The target, alpha-ketoglutarate decarboxylase from Flavobacteriales (possibly just one domain of it): MKKFIFLFTLLTCSIIFSQESDTNFWENVQFGGSFGLGFGNNSTTIAIAPSAIYNFNPSFALGLGAGYQYAKRGDFKNNVFSSSLLSFYNPIPEVQISAEFEQLFVNRTLGNIKDNFSYPALYLGAAYRVGRNISIGFRYDVLFDENQSIYGSAISPVFRVFF

The starting binder, a nanobody: QVQLAETGGGLVQPGGARTLSCAASESNFRDYIMGWYRQAPGKPRELVAEILNLGVSGYGDSLKGRFTISRDNAANTVNLQMNNLAPEDTALYYCNAALARPFPGPDYWGQGTQVTVSS

In silico complex, binder last:
Amino acid sequence: MKKFIFLFTLLTCSIIFSQESDTNFWENVQFGGSFGLGFGNNSTTIAIAPSAIYNFNPSFALGLGAGYQYAKRGDFKNNVFSSSLLSFYNPIPEVQISAEFEQLFVNRTLGNIKDNFSYPALYLGAAYRVGRNISIGFRYDVLFDENQSIYGSAISPVFRVFF
Amino acid sequence: QVQLAETGGGLVQPGGARTLSCAASESNFRDYIMGWYRQAPGKPRELVAEILNLGVSGYGDSLKGRFTISRDNAANTVNLQMNNLAPEDTALYYCNAALARPFPGPDYWGQGTQVTVSS
């Protein structure tokens, strides 16, 4: 099943790419980012992630992002850098569905003790367009593991803007 | 790529009405968010109204109840009905088109049509 889903995804992406066959690549690129907040289980996170997306058609875009975030969970303080792959699907103009893969690189501190580690997150999200370039919504980390994650909850709000 | 031509500007007496029209030269007109913006001398350009393919519309805050945007996807036109015009509505009115995408854009602009409300 996982291999079939992977092959289906690759086939779908190939069909989309074959329909974009001109030198106007940069006309389909938008720059922007997201702002995120995380709460729960004695935890607070603030995140910003500059990003670029490529628009394939009126409903679908893929992109890349890089992020910084500060997260506090209990007495632990975390400085986090990340890289991400983004996908957006708008079944109607006002509603946006997202899938995001993020690799987090964490520098954790407790007093003078420091620890470094990394882990992946996979977010599924839904948002509503509240302005021409602006959406707000929520995302859920399907890889969330309370013992591994620096966040207190799998669900977080997200704010996005692209130009 | 999208060419926009505004019509319907001119001189109007206070309290009068005017309809602006914008014709688009694009065969996939239904894929665009259409809008009207205006700019008075010495002021920033501001949103007047915008309309999605399915007819959902939004208006600038200062324009409630007086202005109505509509679109005709068969004719590739968008119209702005302006009622109860006041001298403050004097501005150059621009037609705008933005390709509908997960985050709309890029924007295309017409040359504008002048609406002047005499005091």

The site lay mostly on the target's strands and loops. From the binder's CDR3, Pro102 sat against target Ser59, Phe60, Ala61 and Asn90, and Phe103 against Ile53, Phe88, Gln96, Arg160 and Phe162. Nearby, target Arg132 formed salt bridges with binder Glu50 and Asp107 and a hydrogen bond with binder Asn96. Residues are numbered sequentially along each chain, not by an antibody scheme.

All structures and binding outcomes here were predicted computationally, and none was measured in an experiment. Each variant was made from the best design so far, the incumbent, and compared with it.

When Pro102Glu was made in the binder's CDR3, predicted binding went down. Besides its side-chain contacts, the proline had hydrogen-bonded through its backbone to target Asn90 and Gln96. The variant could not be placed reliably on the target. Glutamate is charged and flexible, and probably made a poor substitute for a compact ring that restrains the loop.

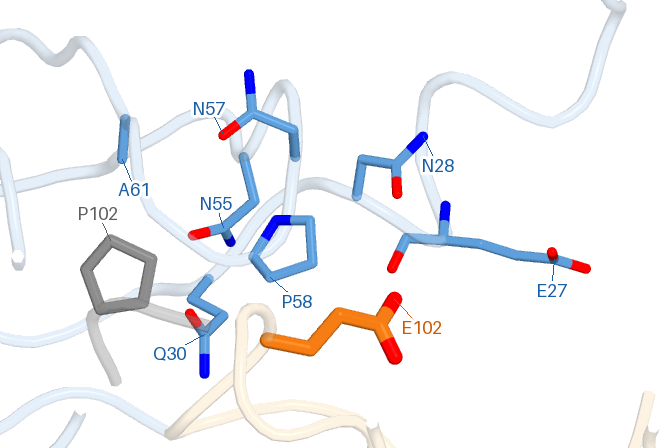
Pro102Glu laid onto the earlier pose near target Gln30, Asn55 and Ala61, with the old side chain gray, the new one orange and target residues blue. Throughout, dashed lines are the polar contacts of just the one model drawn; the description keeps to bonds found in a majority of the models.

Pro102Tyr and Phe103Ser, made together, weakened predicted binding. The pair put a large ring in the proline's place and removed the neighboring ring that had lain against target Ile53, Phe88 and Phe162. No trustworthy pose emerged, and this variant alone could not divide the blame.

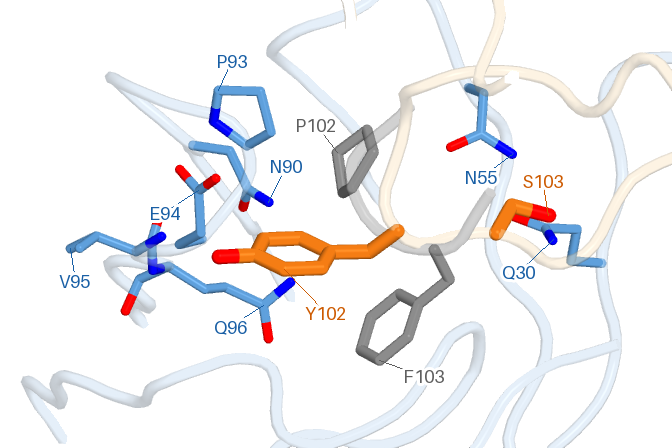
Pro102Tyr and Phe103Ser laid onto the earlier pose, with target Gln30, Asn55, Asn90 and Gln96.

With Phe103His included, the binder was predicted to underperform the incumbent. Its position on the target became uncertain. Histidine keeps a flat ring but is smaller and more polar, so the patch around target Ile53, Phe88 and Phe162 seemed to need phenylalanine's hydrophobic surface as well as its shape.

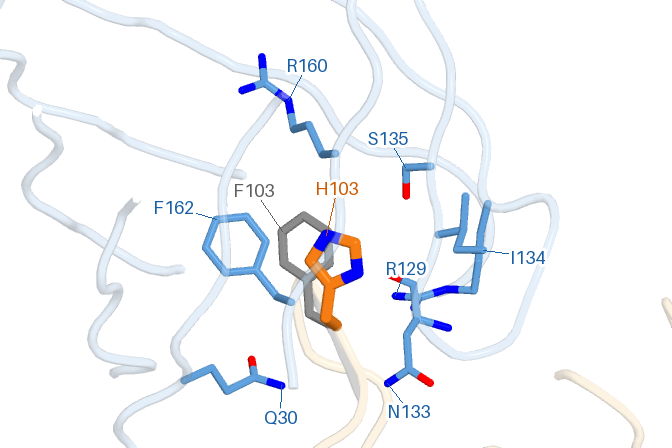
Phe103His with target Gln30, Asn133, Arg160 and Phe162.

The CDR3 variant Asp107Glu gave a loss in predicted affinity. Aspartate had formed a salt bridge with target Arg132, and although glutamate kept the charge, no dependable pose was found. One extra methylene may have put the carboxylate out of register with an arginine that had other binder partners to satisfy.

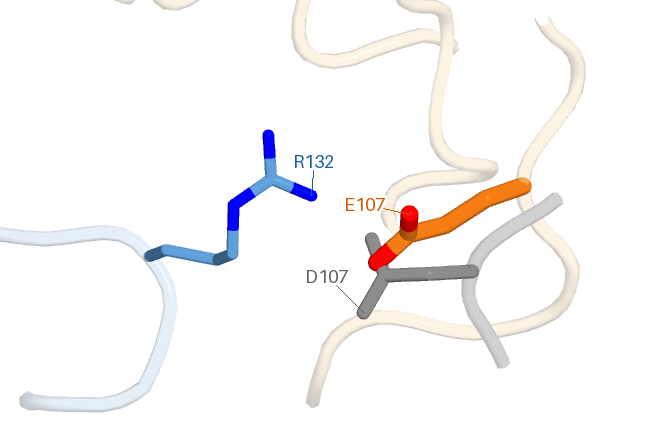
Asp107Glu with target Arg132.

When Ala100Gly was made in CDR3, computed binding fell. The alanine had only grazed target Pro58, so lost contact hardly explained the result, and the variant's placement was unresolved. Glycine's extra backbone freedom may have loosened the loop.

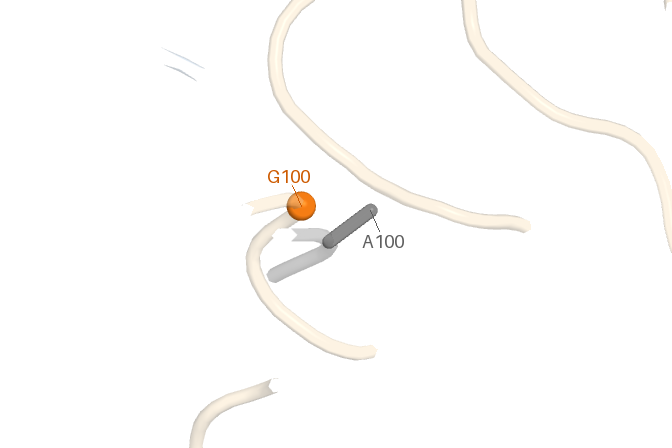
Ala100Gly, with no target residue close enough to be drawn.

Ala100Trp, at the same position, weakened predicted binding. The slight contact with target Pro58 gave way to an uncertain pose. Since both removing the methyl group and enlarging it had done harm, alanine plausibly supported the loop's shape while taking up little room.

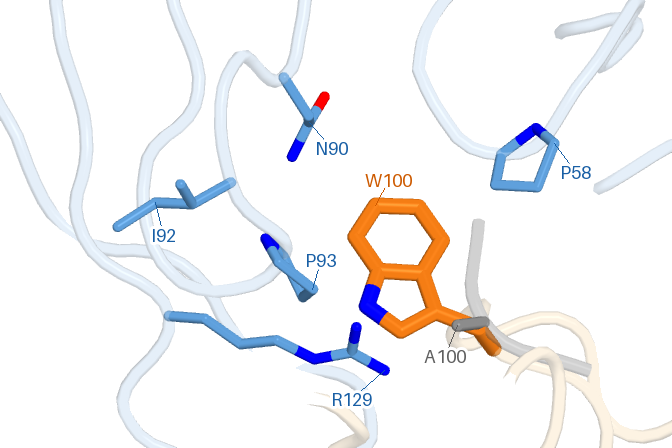
Ala100Trp with target Pro58, Asn90, Ile92, Pro93 and Arg129.

With Pro104Ala in CDR3, the binder was predicted to outbind the incumbent by a wide margin. The proline had rested against target Arg129 and Arg132. Alanine stayed against Arg132, and its backbone now hydrogen-bonded to target Gln30, Asn133 and the backbone of Arg132. Proline has no amide hydrogen and restricts backbone angles, so replacing it probably freed this segment to pair with the target.

The surroundings shifted too. Binder Ile33 gained contact with target Arg129 and Arg132, and binder Leu52 with Glu94, while binder Pro102 lost its hydrogen bond to Asn90. This variant became the incumbent.

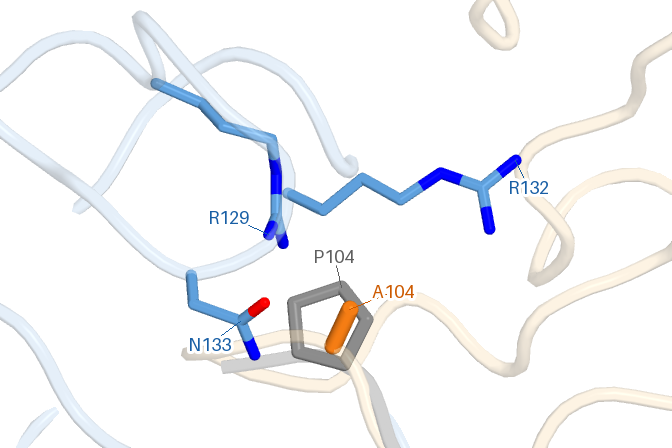
Pro104Ala with target Arg129, Arg132 and Asn133.

The variant combining Asp31Asn in CDR1 with Ala98Val in CDR3 gave about the same predicted affinity. Asparagine lay against target Pro58 as aspartate had, and valine, like alanine, only brushed Arg132. Binder Tyr37 gained a hydrogen bond to that arginine while binder Ile33 lost contact with it, changes that may have offset each other. Neither mutation was kept.

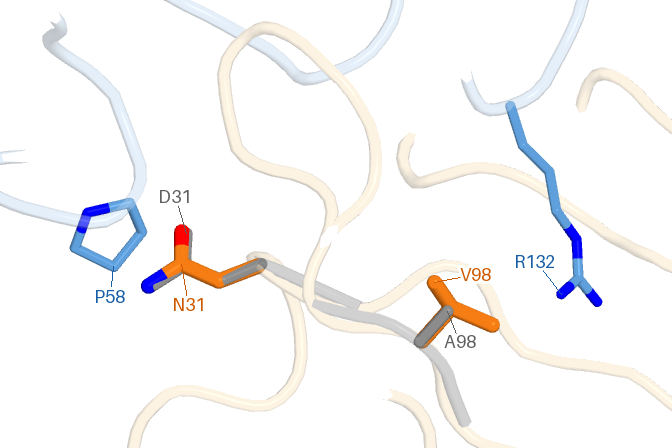
Asp31Asn and Ala98Val with target Pro58 and Arg132.

When Pro102Leu was made, predicted binding dropped sharply. In the incumbent, the proline nestled against target Ser59, Phe60, Phe88 and Asn90, with backbone hydrogen bonds to Gln96 and Arg129. The leucine variant had no reliable pose, suggesting that hydrophobicity alone could not replace the ring's compact shape and backbone restraint.

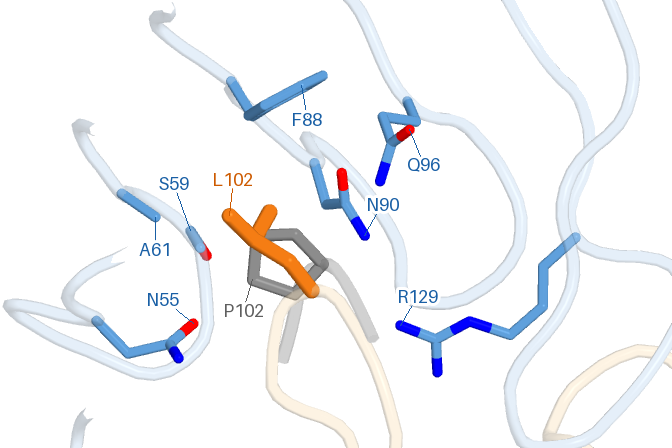
Pro102Leu with target Ser59, Phe88, Asn90, Gln96 and Arg129.

Leu54Lys, in CDR2, greatly weakened predicted binding. Leucine had lain against target Ile92 and Glu94, with a backbone hydrogen bond to the latter. Lysine might have been expected to pair with that glutamate, but it held no lasting contact at all. Binder Leu52 also moved from Glu94 to Pro93, and binder Ile33 left both Arg129 and Arg132. The cost may have come from this wider rearrangement, which a restored hydrogen bond between binder Pro102 and target Asn90 did not offset.

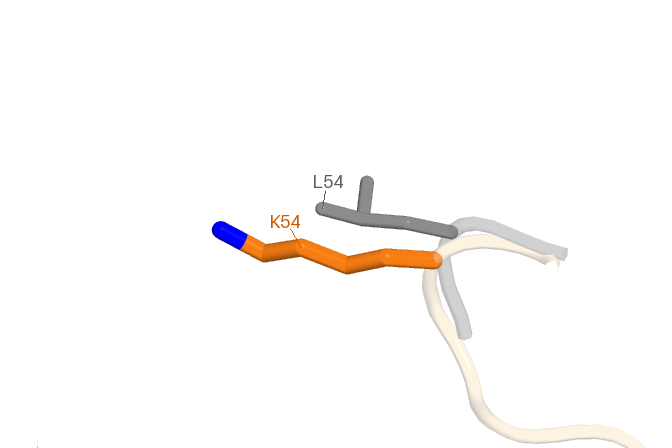
Leu54Lys, with the old binder laid onto the new pose and no target residue close enough to be drawn.

With Leu52Tyr in CDR2, the binder was predicted to fall far short of the incumbent. Tyrosine kept leucine's contact with target Glu94, reached Arg129, and hydrogen-bonded to the backbone of Gly131 and Arg132. However, binder Ala104 lost its backbone hydrogen bond to target Asn133. The larger side chain may have won local contacts by disturbing the seating of CDR3.

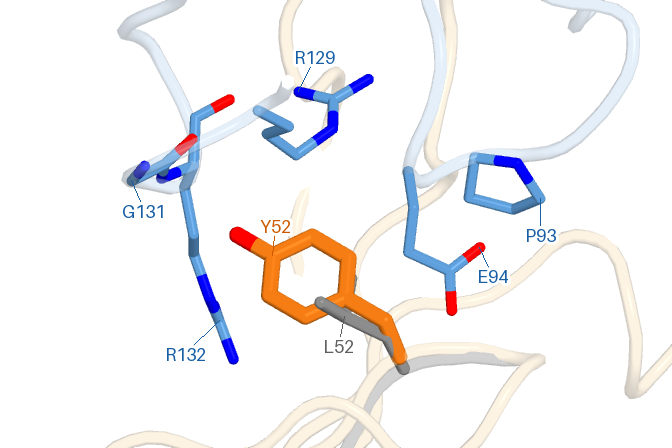
Leu52Tyr with target Glu94, Arg129, Gly131 and Arg132.

The variant Pro102Arg gave a large loss in predicted affinity. It could not be positioned with any certainty. A long, positive side chain had now failed where a negative one had, which pointed to the loss of proline's shape more than to the sign of the charge.

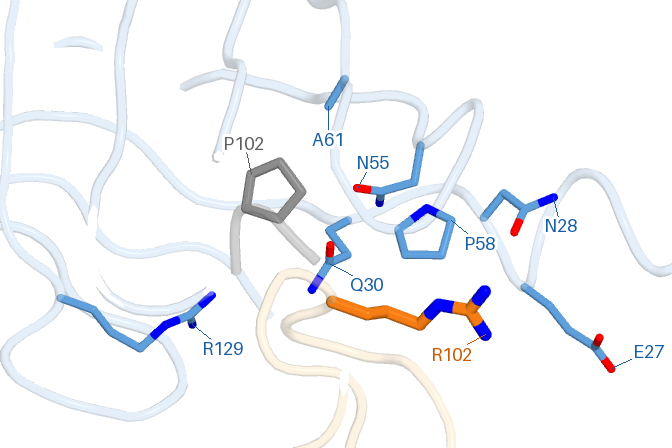
Pro102Arg laid onto the earlier pose, with target Glu27, Asn28, Gln30 and Asn55.

When Leu52Trp was made, computed binding went down steeply. Where leucine had touched target Glu94, tryptophan spread across Pro93, Glu94, Arg129, Gly131 and Arg132. As with tyrosine, the hydrogen bond from binder Ala104 to target Asn133 disappeared, and here binder Ile33 also lost Arg129. The shared loss supported the inference that bulk at position 52 interfered with a more valuable interaction.

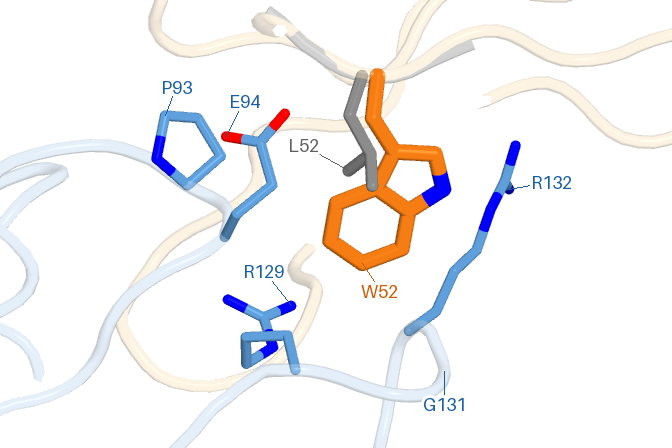
Leu52Trp with target Pro93, Glu94, Arg129, Gly131 and Arg132.

Pro102Tyr, this time with Phe103 intact, greatly weakened predicted binding. No credible pose replaced the proline's fit against target Ser59, Phe60 and Phe88. Tyrosine was thus harmful on its own in this background, presumably being too large and unable to restrain the backbone.

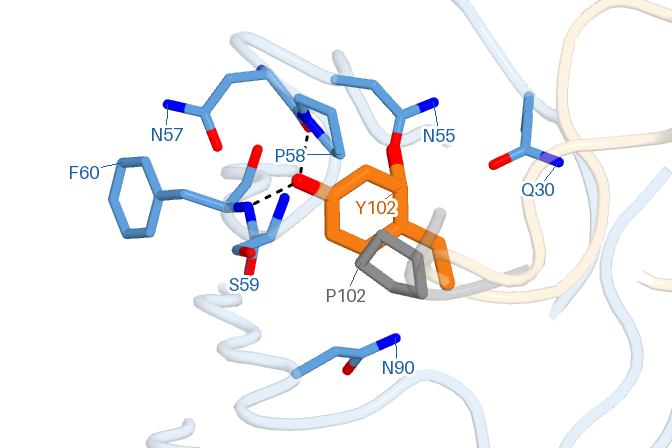
Pro102Tyr with target Asn55, Ser59, Phe60 and Asn90.

With Pro102Val included, the binder was predicted to trail the incumbent badly. Valine, close to proline in size, did settle against target Phe60, Ala61 and Phe88, with backbone hydrogen bonds to Asn55, Asn90 and Gln96. But the bond to Arg129 was gone, binder Ile33 also left that arginine, and binder Asp31 and Leu99 left target Pro58. Filling the space was apparently not enough, and the proline probably positioned the surrounding loop as well.

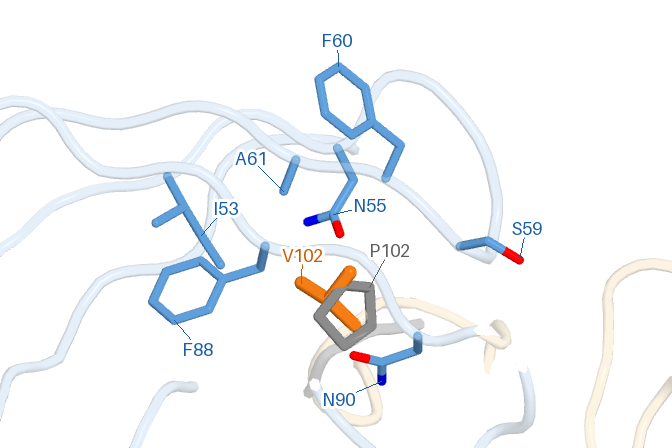
Pro102Val with target Asn55, Phe60, Ala61, Phe88 and Asn90.

The CDR2 variant Ser57Leu gave a gain in predicted affinity. Serine had made no persistent contact, whereas leucine reached target Gly131 and Arg132. Glycine leaves its backbone exposed and arginine has an aliphatic stem, so both offer surface that a leucine can cover. Binder Glu50 also packed against Arg132, although binder Ile33 lost Arg129. This variant became the incumbent, carrying Pro104Ala with it.

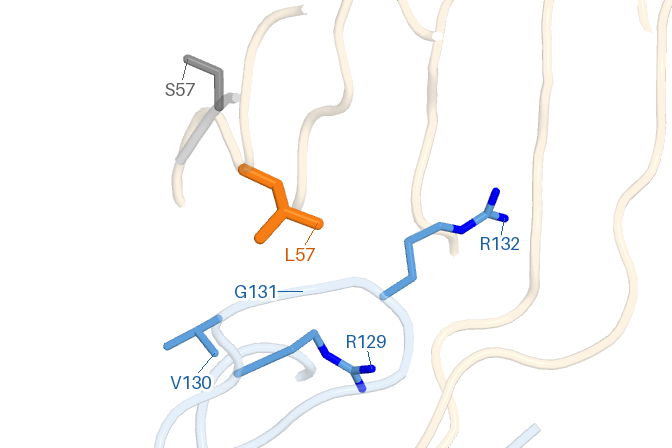
Ser57Leu, with the old binder laid onto the new pose, near target Arg129, Gly131 and Arg132.

When Leu52Val and Gly55Arg were made together in CDR2, predicted binding went up. The smaller valine kept leucine's contact with target Arg129 and exchanged Glu94 for Pro93. Glycine had scarcely reached Glu94, but arginine lay against target Tyr128 and hydrogen-bonded both to it and to the backbone of Arg129, a good use of a long side chain with a donor-rich tip.

Binder Asn53 took over contact and hydrogen bonding with target Glu94 from binder Leu54. Binder Ile33 regained Arg129, and binder Ala100 lost contact with Pro93. Neither mutation was tried alone, so the credit belonged to the pair, and both were kept.

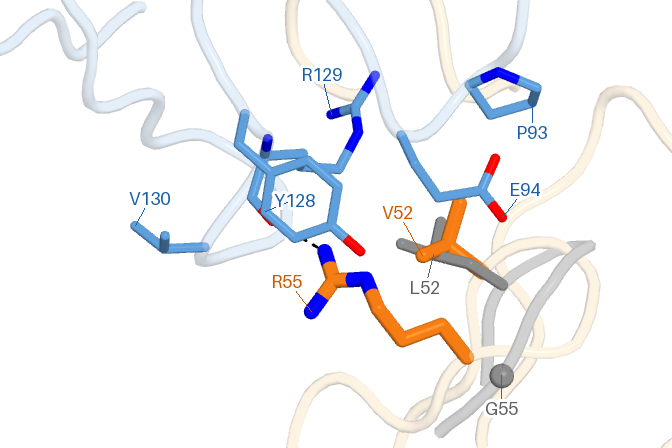
Leu52Val and Gly55Arg with target Pro93, Glu94, Tyr128 and Arg129.

The best design overall carried Leu52Val, Gly55Arg, Ser57Leu and Pro104Ala, and was predicted to bind far better than the start, with a confidently modelled interface. Its sequence was: QVQLAETGGGLVQPGGARTLSCAASESNFRDYIMGWYRQAPGKPRELVAEIVNLRVLGYGDSLKGRFTISRDNAANTVNLQMNNLAPEDTALYYCNAALARPFAGPDYWGQGTQVTVSS

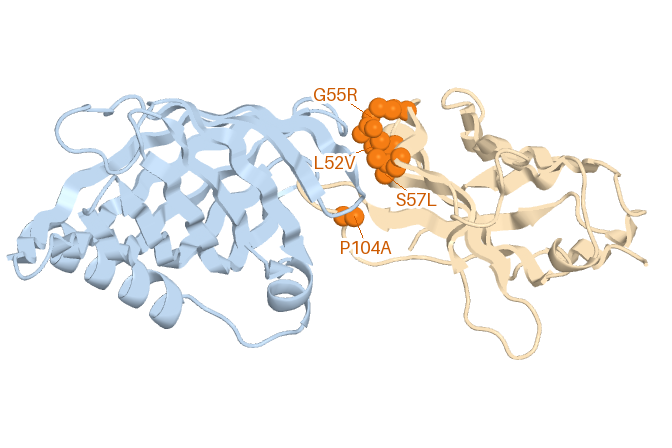
The final complex, with the target pale blue, the binder pale orange and side chains that differ from the start shown as orange spheres.

For this target, the predictions favored an interface built around the binder's CDR3. That meant proline at 102 against target Ser59, Phe60 and Phe88, a hydrophobic aromatic ring at 103 against Ile53, Phe88 and Phe162, and alanine at 104, with its backbone free to bond to Gln30, Arg132 and Asn133. Alanine also suited position 100. Target Arg132 was met by binder Glu50, Asn96 and Asp107, with the short aspartate preferred at 107.

In CDR2, the predictions favored leucine at 57 to cover target Gly131 and Arg132 and, as a pair, a small aliphatic residue at 52 with arginine at 55 reaching Tyr128. They disfavored every tested replacement of binder Ala100, Pro102 or Phe103, as well as proline at 104, lysine at 54 and large aromatics at 52. Added contacts were a poor bargain when they came with the loss of CDR3's backbone hydrogen bonding to the target.